# Substitutions in a minibinder against ribosome-binding factor A

The target was bacterial ribosome-binding factor A.

Target sequence: MSSHRVERIRELLKREIGSVIRREFPVEELGLVSVNDVEVSGDLRHATVYVSILGTAEQQKQSVRRLQEQRWRIQDLVARSVVLKYMPVLRFVVDDSIARGTRVIQILEELERGQETPRTELNP

Starting binder sequence: SKLKKKRRKVKKKIAKLFKEGEKEGNFEEKLKKIFAVLEENANEEEAKLHERVGKVAVKAVKKDPSNFGPNFLIILLNLADQLQ

Modelled complex:
């Protein structure tokens, strides 16, 4: 199993899980949920989905609990919309890592550098 | 690509508006502008979703201004990353 395949599956799952959640769960009921990252085990049997929810810590816990209660439905819907032989078992957790502030700063700095000059490459 | 450039441009606009909201305290005004940027750059189906999400986000920040913080910025940037 190549690491390129694992990376492609990570990106596919991140995008598709986010899409399924937004389509299937009313934002008025669940809140504004974002999939920040998906961590897939090396054997592709398990995936941890890191989510952020707009609200208090208690509201985040409640919304993640609701996602966990519905994980089989979400997994089934994701499996229908992606071409995978094996759908990893999903687990949802609140993304409250200490590095979150650092990640935001990194993203903002990269955006500033990339947008001041078109820099996909030095021009030939 | 073209899609990556679009997402990056939108993220930069969002980050700028968010920073202005933090500095100026006019959270509702800046959120409405942020969601207008998302809607303008989204397809028809996603634009309707962003309109609904925007209403929920504005209500949340009006009820508790501390919701206008780093977690929310990450959420907004991820919305931009999902643009088609």
């Amino acid at each position: 199993m190549s690491s390129h395949r694992v990376e492609r599956i990570r990106e596919l799952l991140k995008r598709e899980i986010g899409s399924v959640i937004r389509r299937e769960f009313p934002v008025e009921e669940l809140g504004l949920v974002s999939v920040n990252d998906v961590e897939v085990s090396g054997d592709l049997r398990h995936a941890t989905v890191y989510v952020s929810i707009l609200g208090t810590a208690e509201q985040q816990k409640q919304s993640v609990r609701r996602l966990q209660e519905q994980r089989w439905r979400i997994q089934d819907l994701v499996a229908r919309s992606v071409v995978l032989k094996y759908m990893p078992v999903l687990r949802f957790v609140v993304d409250d890592s200490i590095a979150r502030g650092t990640r935001v700063i990194q993203i903002l700095e990269e955006l500033e550098r990339g947008q001041e000059t078109p820099r996909t490459e030095l021009n030939p | 690509s073209k899609l990556k450039k679009k997402r990056r441009k939108v993220k930069k606009k969002i980050a700028k508006l968010f920073k202005e909201g933090e500095k100026e305290g006019n959270f509702e005004e800046k959120l409405k502008k942020i969601f207008a940027v998302l809607e303008e750059n989204a397809n028809e189906e996603e634009a309707k979703l962003h309109e609904r999400v925007g209403k929920v986000a504005v209500k949340a920040v009006k009820k508790d201004p501390s919701n206008f913080g780093p977690n929310f910025l990450i959420i907004l940037l991820n919305l931009a990353d999902q643009l088609q």

Every structure and binding outcome here came from computation, not measurement.

## 1. Arg8→Leu/Lys11→Trp

The mutant Arg8→Leu/Lys11→Trp was predicted to bind worse than the starting design, which served as the baseline. In the binder's first helix, Arg8 had grazed target Leu111, Gly114 and Gln115, while Lys11 had rested against Leu111. Two hydrophobic side chains might seem suited to a leucine neighbour, but the mutant could not be placed reliably on the target, and neither substitution could be singled out.

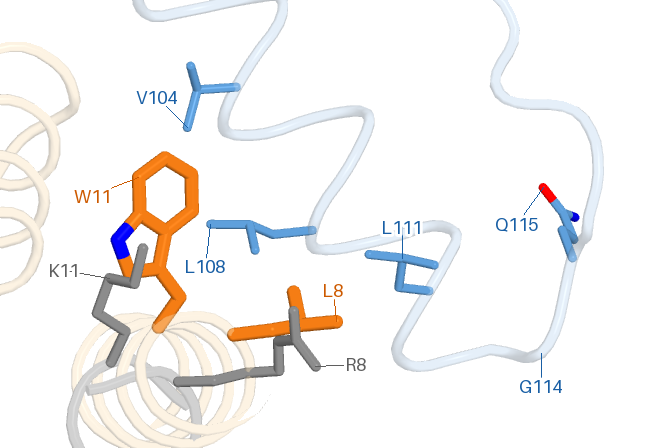
Arg8→Leu/Lys11→Trp near target Leu108, Leu111 and Gln115, with old side chains in gray, new ones in orange and target residues in blue. The close-ups each come from a single predicted structure, whose polar contacts are dashed; the discussion ignores those that don't recur across predictions.

## 2. Arg8→Ile/Asn71→Gly

Predicted affinity fell with Arg8→Ile/Asn71→Gly. Whereas binder Arg8 had made only glancing contact, Asn71 in helix 4 had lain against target Arg100 and hydrogen-bonded to it. Glycine has no side chain to do either job and tends to destabilize helices. Both were plausible costs, although the modelled complex was too uncertain to confirm them.

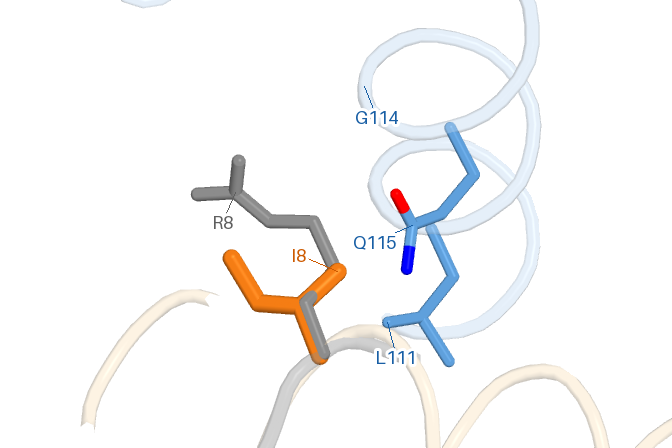
Arg8→Ile, with the mutant overlaid on the baseline's pose, beside target Leu111, Gly114 and Gln115.

## 3. Ile75→Asn

The calculation disfavored Ile75→Asn. From helix 4, Ile75 had nestled among target Leu32, Ser34, Ser52, Ile53 and Leu54, a largely hydrophobic patch formed by strands and loops. No dependable binding arrangement emerged with asparagine. A polar amide gives up its bonds to water when buried, so it was probably a poor replacement for isoleucine's hydrocarbon surface.

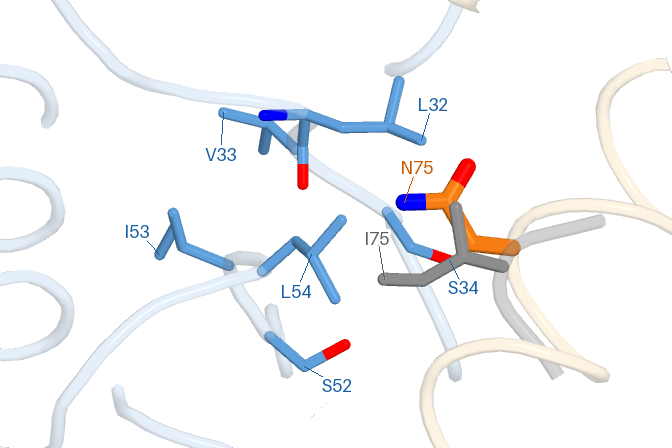
Ile75→Asn among target Leu32, Ser34, Ser52, Ile53 and Leu54.

## 4. Lys11→Met

Lys11→Met left predicted affinity about the same. Lysine had leaned on target Leu111, whereas methionine met Leu122 near the target's C-terminus. Elsewhere, binder Asp81 gained a salt bridge to target Arg15. These rearrangements brought no clear net benefit, and the substitution was not kept.

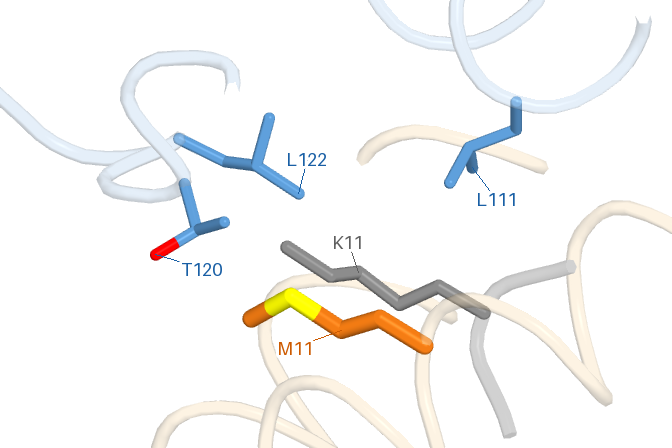
Lys11→Met with target Leu111, Thr120 and Leu122.

## 5. Arg8→Ile

On its own, Arg8→Ile was predicted to bind about as well as the baseline. Arginine's faint contacts with target Leu111, Gly114 and Gln115 gave way to an equally faint one with Glu116. Because isoleucine was tolerated here, Asn71→Gly became the likelier cause of the decline in mutant 2.

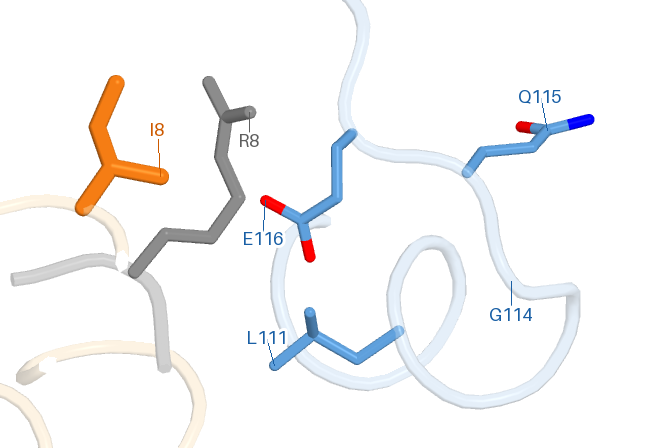
Arg8→Ile near target Leu111, Gly114, Gln115 and Glu116.

## 6. Asn78→Leu

With Asn78→Leu, predicted affinity fell sharply. This helix 4 asparagine had hydrogen-bonded to Ser34 and Asn36 on a target strand, and the leucine mutant found no convincing position on the target. One reasonable inference was that a bulkier, wholly nonpolar side chain fitted badly against this polar stretch. The result did not separate that cost from the loss of the hydrogen bonds.

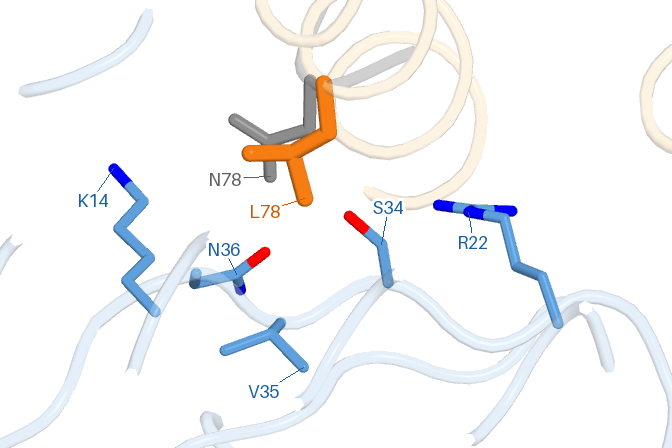
Asn78→Leu, superimposed on the baseline's pose, with target Arg22, Ser34, Val35 and Asn36.

## 7. Ala60→Val

The calculation was indifferent to Ala60→Val. In helix 3, alanine had only just reached target Leu54, and the larger valine packed against it. Binder Asn78 also gained a hydrogen bond to the backbone of target Val35, but binder Ile75 lost contact with target Ile53. The gains and the loss may have cancelled, and the baseline retained alanine.

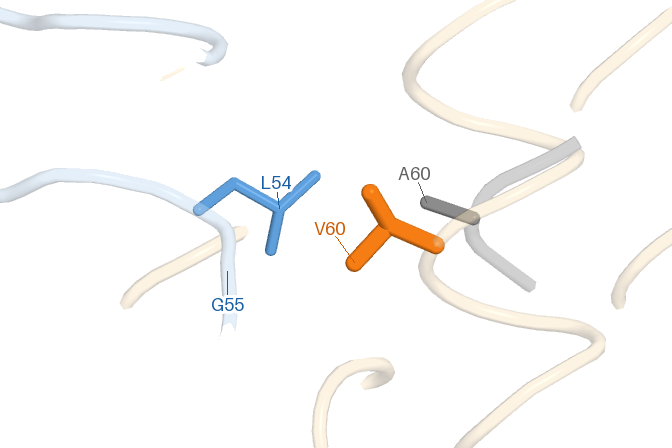
Ala60→Val beside target Leu54 and Gly55.

## 8. Arg7→Tyr/Asn71→Lys

Arg7→Tyr/Asn71→Lys was predicted to weaken binding. Arg7, in helix 1, had sat close to target Arg15, so tyrosine removed a possible repulsion. Lysine, however, put a positive charge where Asn71 had hydrogen-bonded to target Arg100. The pair may have relieved one charge conflict while creating another, though no trustworthy complex was available to check this.

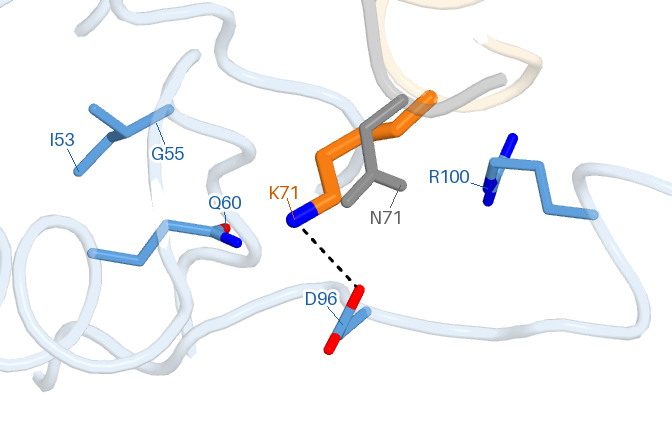
Asn71→Lys with target Ile53, Gln60, Asp96 and Arg100.

## 9. Lys9→Gln

Predicted affinity held steady with Lys9→Gln. Neither side chain made a lasting contact with the target from this helix 1 position, which probably explained why removing the charge mattered so little.

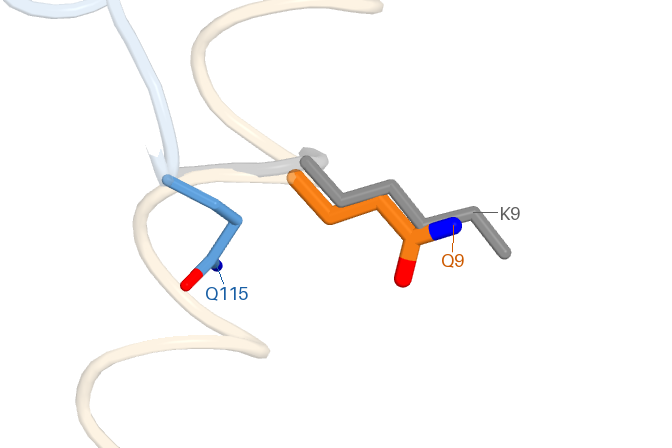
Lys9→Gln shown with target Gln115.

## 10. Asn71→Pro

The Asn71→Pro mutant had lower predicted affinity than the baseline. Its placement was uncertain, but proline could not have reproduced the amide's hydrogen bond to target Arg100. Its ring also restricts the backbone and may have disturbed helix 4. With no second substitution involved, this result showed directly that position 71 was sensitive.

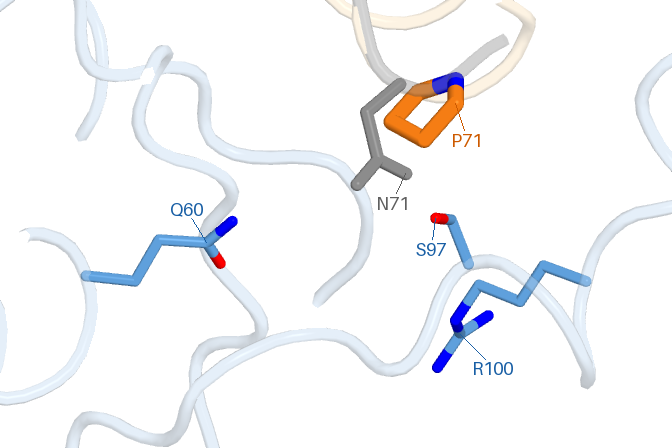
Asn71→Pro near target Gln60, Ser97 and Arg100.

## 11. Arg7→Glu/Ala57→Met

Arg7→Glu/Ala57→Met was strongly disfavored by the calculation. Glutamate could in principle have turned repulsion from target Arg15 into attraction. Meanwhile, Ala57 in helix 3 had only brushed target Leu54, and a long methionine might have crowded either the interface or the binder's own core. Without a well-defined complex or either single mutant, the cause remained open.

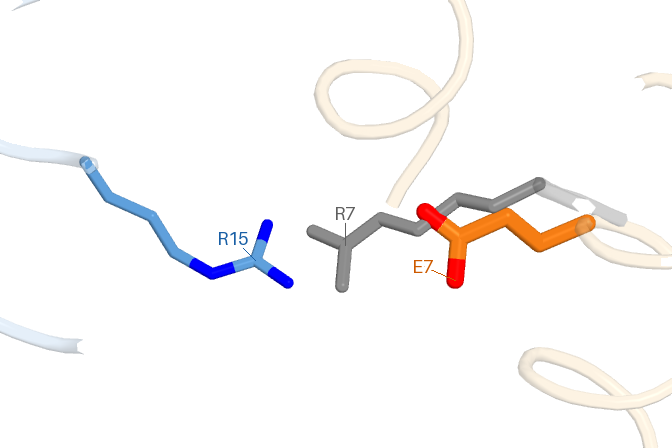
Arg7→Glu shown with target Arg15.

## 12. Arg8→Gln

Arg8→Gln made no appreciable difference to predicted affinity. Like arginine, glutamine merely skimmed target Leu111. Elsewhere, binder Arg7 and Gln82 gained packing against target Arg15 and Gly18, respectively, and binder Asn78 hydrogen-bonded to the backbone of target Val35. Binder Leu49 and Ile75 let go of target Arg22 and Ile53. As with isoleucine, position 8 appeared to contribute little.

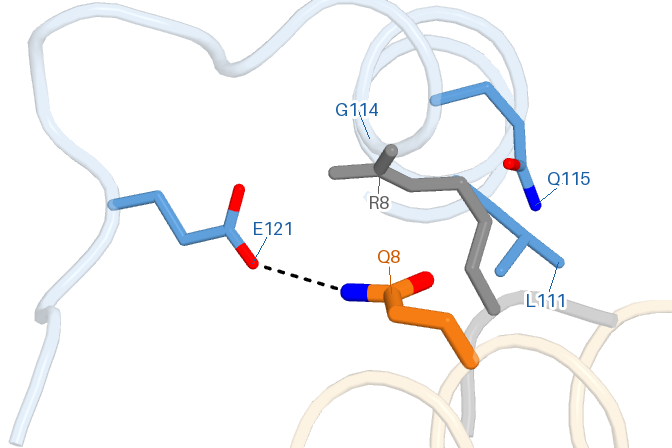
Arg8→Gln with target Leu111, Gly114, Gln115 and Glu121.

## 13. Lys13→Gln

Lys13→Gln was neither favored nor disfavored by the calculation. Like position 9, this helix 1 site had no persistent target partner before or after the substitution. The starting design was still the baseline.

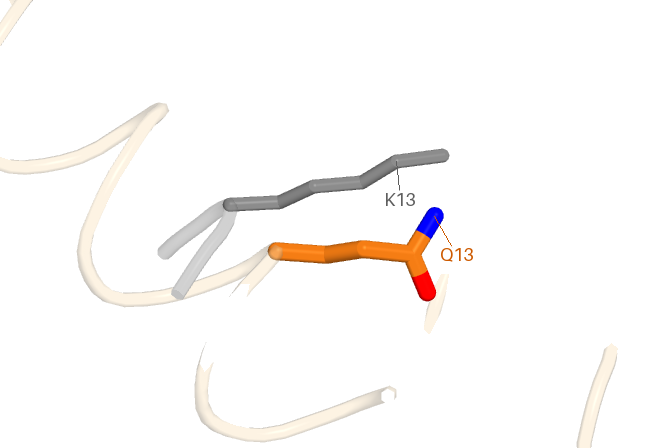
Lys13→Gln, with no target residue close enough to be drawn.

## 14. Phe72→Leu

Predicted affinity rose with Phe72→Leu, and this mutant became the baseline. Both side chains reached from helix 4 to target Leu54, so the differences in contacts lay elsewhere. Binder Val56, Ile74 and Asn78 gained packing against target Leu32, Ile107 and Ser34, respectively, while binder Ile75 lost target Ile53. The smaller leucine may have preserved the hydrophobic contact while letting helices 3 and 4 settle more comfortably.

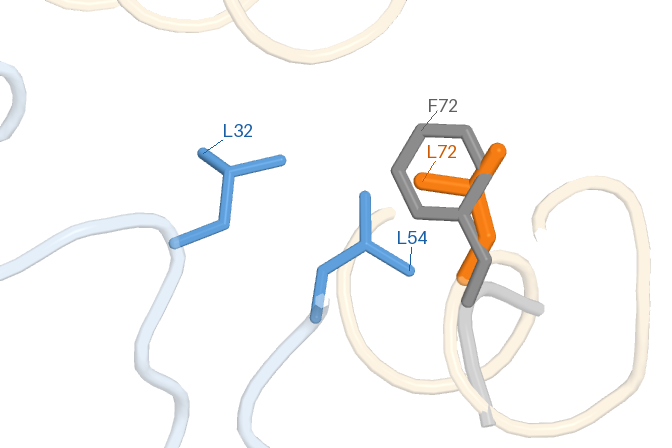
Phe72→Leu beside target Leu32 and Leu54.

## 15. Asn71→Gly

Asn71→Gly was predicted to bind far worse than the new baseline. In that baseline, Asn71 still lay against target Arg100, but its hydrogen bonds went to target Ser52 and the backbone of Ile53. Glycine maintained none of these contacts, and binder Asn78 also lost its packing against target Ser34. The asparagine thus appeared to anchor helix 4, although glycine's flexibility could have added to the cost.

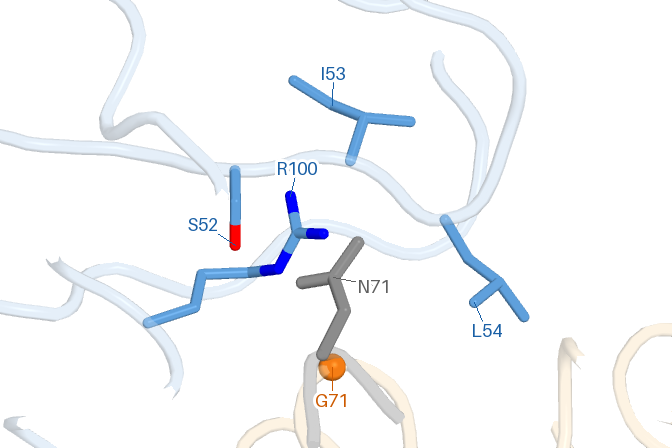
Asn71→Gly with target Ser52, Ile53, Leu54 and Arg100.

## 16. Asn67→Thr/Leu77→Ala

For Asn67→Thr/Leu77→Ala, predicted affinity was much lower. Asn67, in the loop before helix 4, had rested on target Leu54, and Leu77, within that helix, on target Ile107. The mutant's position on the target was unresolved. Alanine may have been too short to reach Ile107, or the branched threonine may have reshaped the loop, but their effects could not be separated.

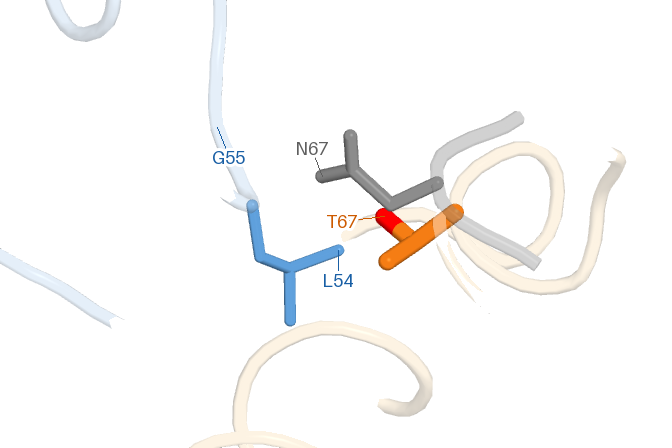
Asn67→Thr near target Leu54 and Gly55.

## 17. Asn67→Leu/Asn71→Gly

Together, Asn67→Leu/Asn71→Gly lowered predicted affinity. Leucine kept the loop's contact with target Leu54 and added Gly55, while glycine again gave up target Ser52, Ile53 and Arg100. Binder Glu46 gained a salt bridge to target Arg22, but binder Leu49, Val56 and Ile74 lost their respective contacts with target Arg22, Leu32 and Ile107. The decline was milder than with glycine alone, suggesting that Leu67 partly compensated. Neither substitution was kept.

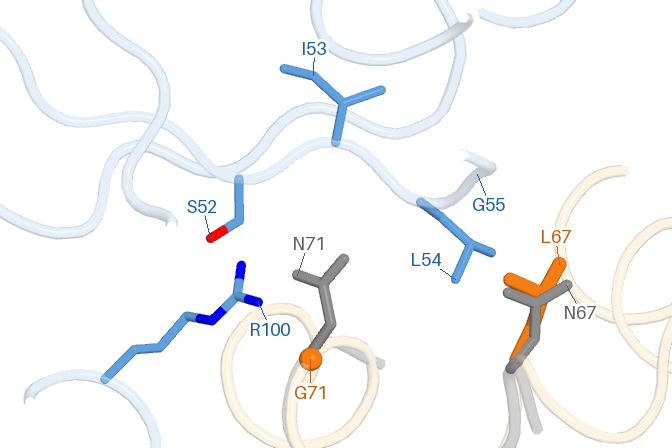
Asn67→Leu/Asn71→Gly with target Ser52, Ile53, Leu54, Gly55 and Arg100.

## 18. Val53→Glu/Asn78→Ser

Val53→Glu/Asn78→Ser was predicted to strengthen binding greatly, and both substitutions were carried forward. In helix 3, Val53 had packed against target Leu32. Glutamate kept that contact, also met target Val27 and formed a salt bridge with target Arg22. Its methylene groups and charged tip plausibly suited a hydrophobic patch bordered by arginine.

At position 78, serine only lightly touched target Ser34 and Val35, giving up asparagine's hydrogen bonds to Ser34, Asn36 and the Val35 backbone. Those bonds were therefore dispensable in this combination, so leucine's earlier penalty may have reflected bulk or hydrophobicity. Elsewhere, binder Glu46 bridged to target Arg22 as binder Leu49 left it, and binder Val56 gained target Glu28 while losing Leu32. Binder Ile75 regained target Ile53, and binder Ile74 lost target Ile107. Neither substitution was tested alone, so the credit belonged to the pair.

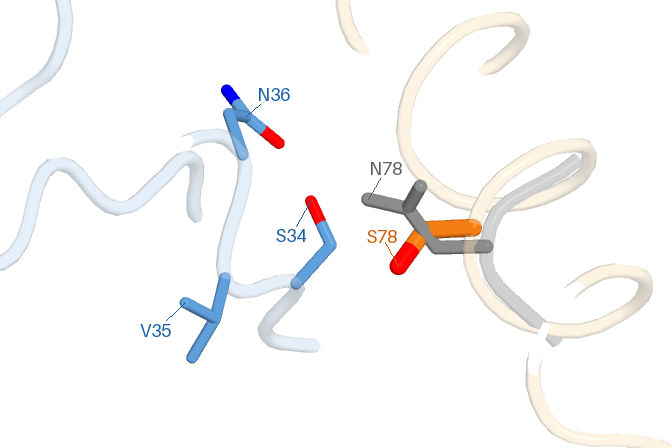
Asn78→Ser beside target Ser34, Val35 and Asn36.

## What the predictions favored

The best design overall was mutant 18, which carried Val53→Glu/Phe72→Leu/Asn78→Ser and was predicted to bind far better than the start.

Final binder sequence: SKLKKKRRKVKKKIAKLFKEGEKEGNFEEKLKKIFAVLEENANEEEAKLHEREGKVAVKAVKKDPSNFGPNLLIILLSLADQLQ

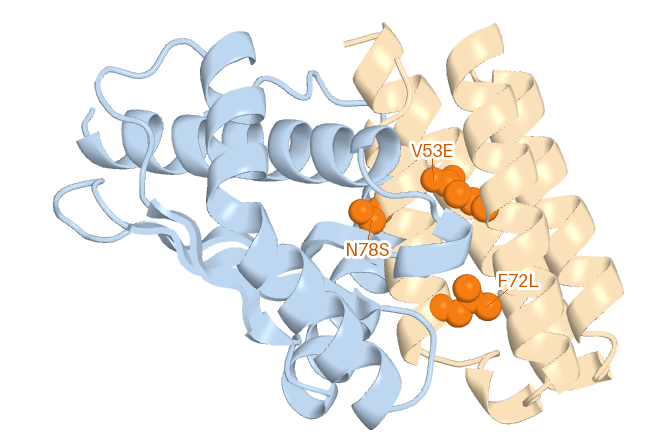
The whole final complex, with the target in pale blue, the binder in pale orange and side chains that differ from the start as orange spheres.

Binder helices 3 and 4 carried most of this confidently modelled interface. The predictions favored hydrophobic side chains around target Leu54, with isoleucine at binder position 75 and leucine rather than phenylalanine at 72. They also favored asparagine at 71, where it hydrogen-bonded to target Ser52 and the Ile53 backbone. Binder Leu73, Ile74 and Leu77 covered target Val104 and Ile107, though none was tested individually.

On helix 3, the favored design offered complementary charges: Glu46 to target Arg22 and Arg23, Glu53 to target Arg22, and Arg52 to target Glu28. Glutamate at 53 was favored in combination with a small, polar serine at 78.

Single substitutions at binder positions 8, 9, 11, 13 and 60 offered no clear predicted gain. The clearest things to avoid, according to the calculation, were glycine or proline at 71, a polar side chain such as asparagine at 75, and a bulky hydrophobic one such as leucine at 78.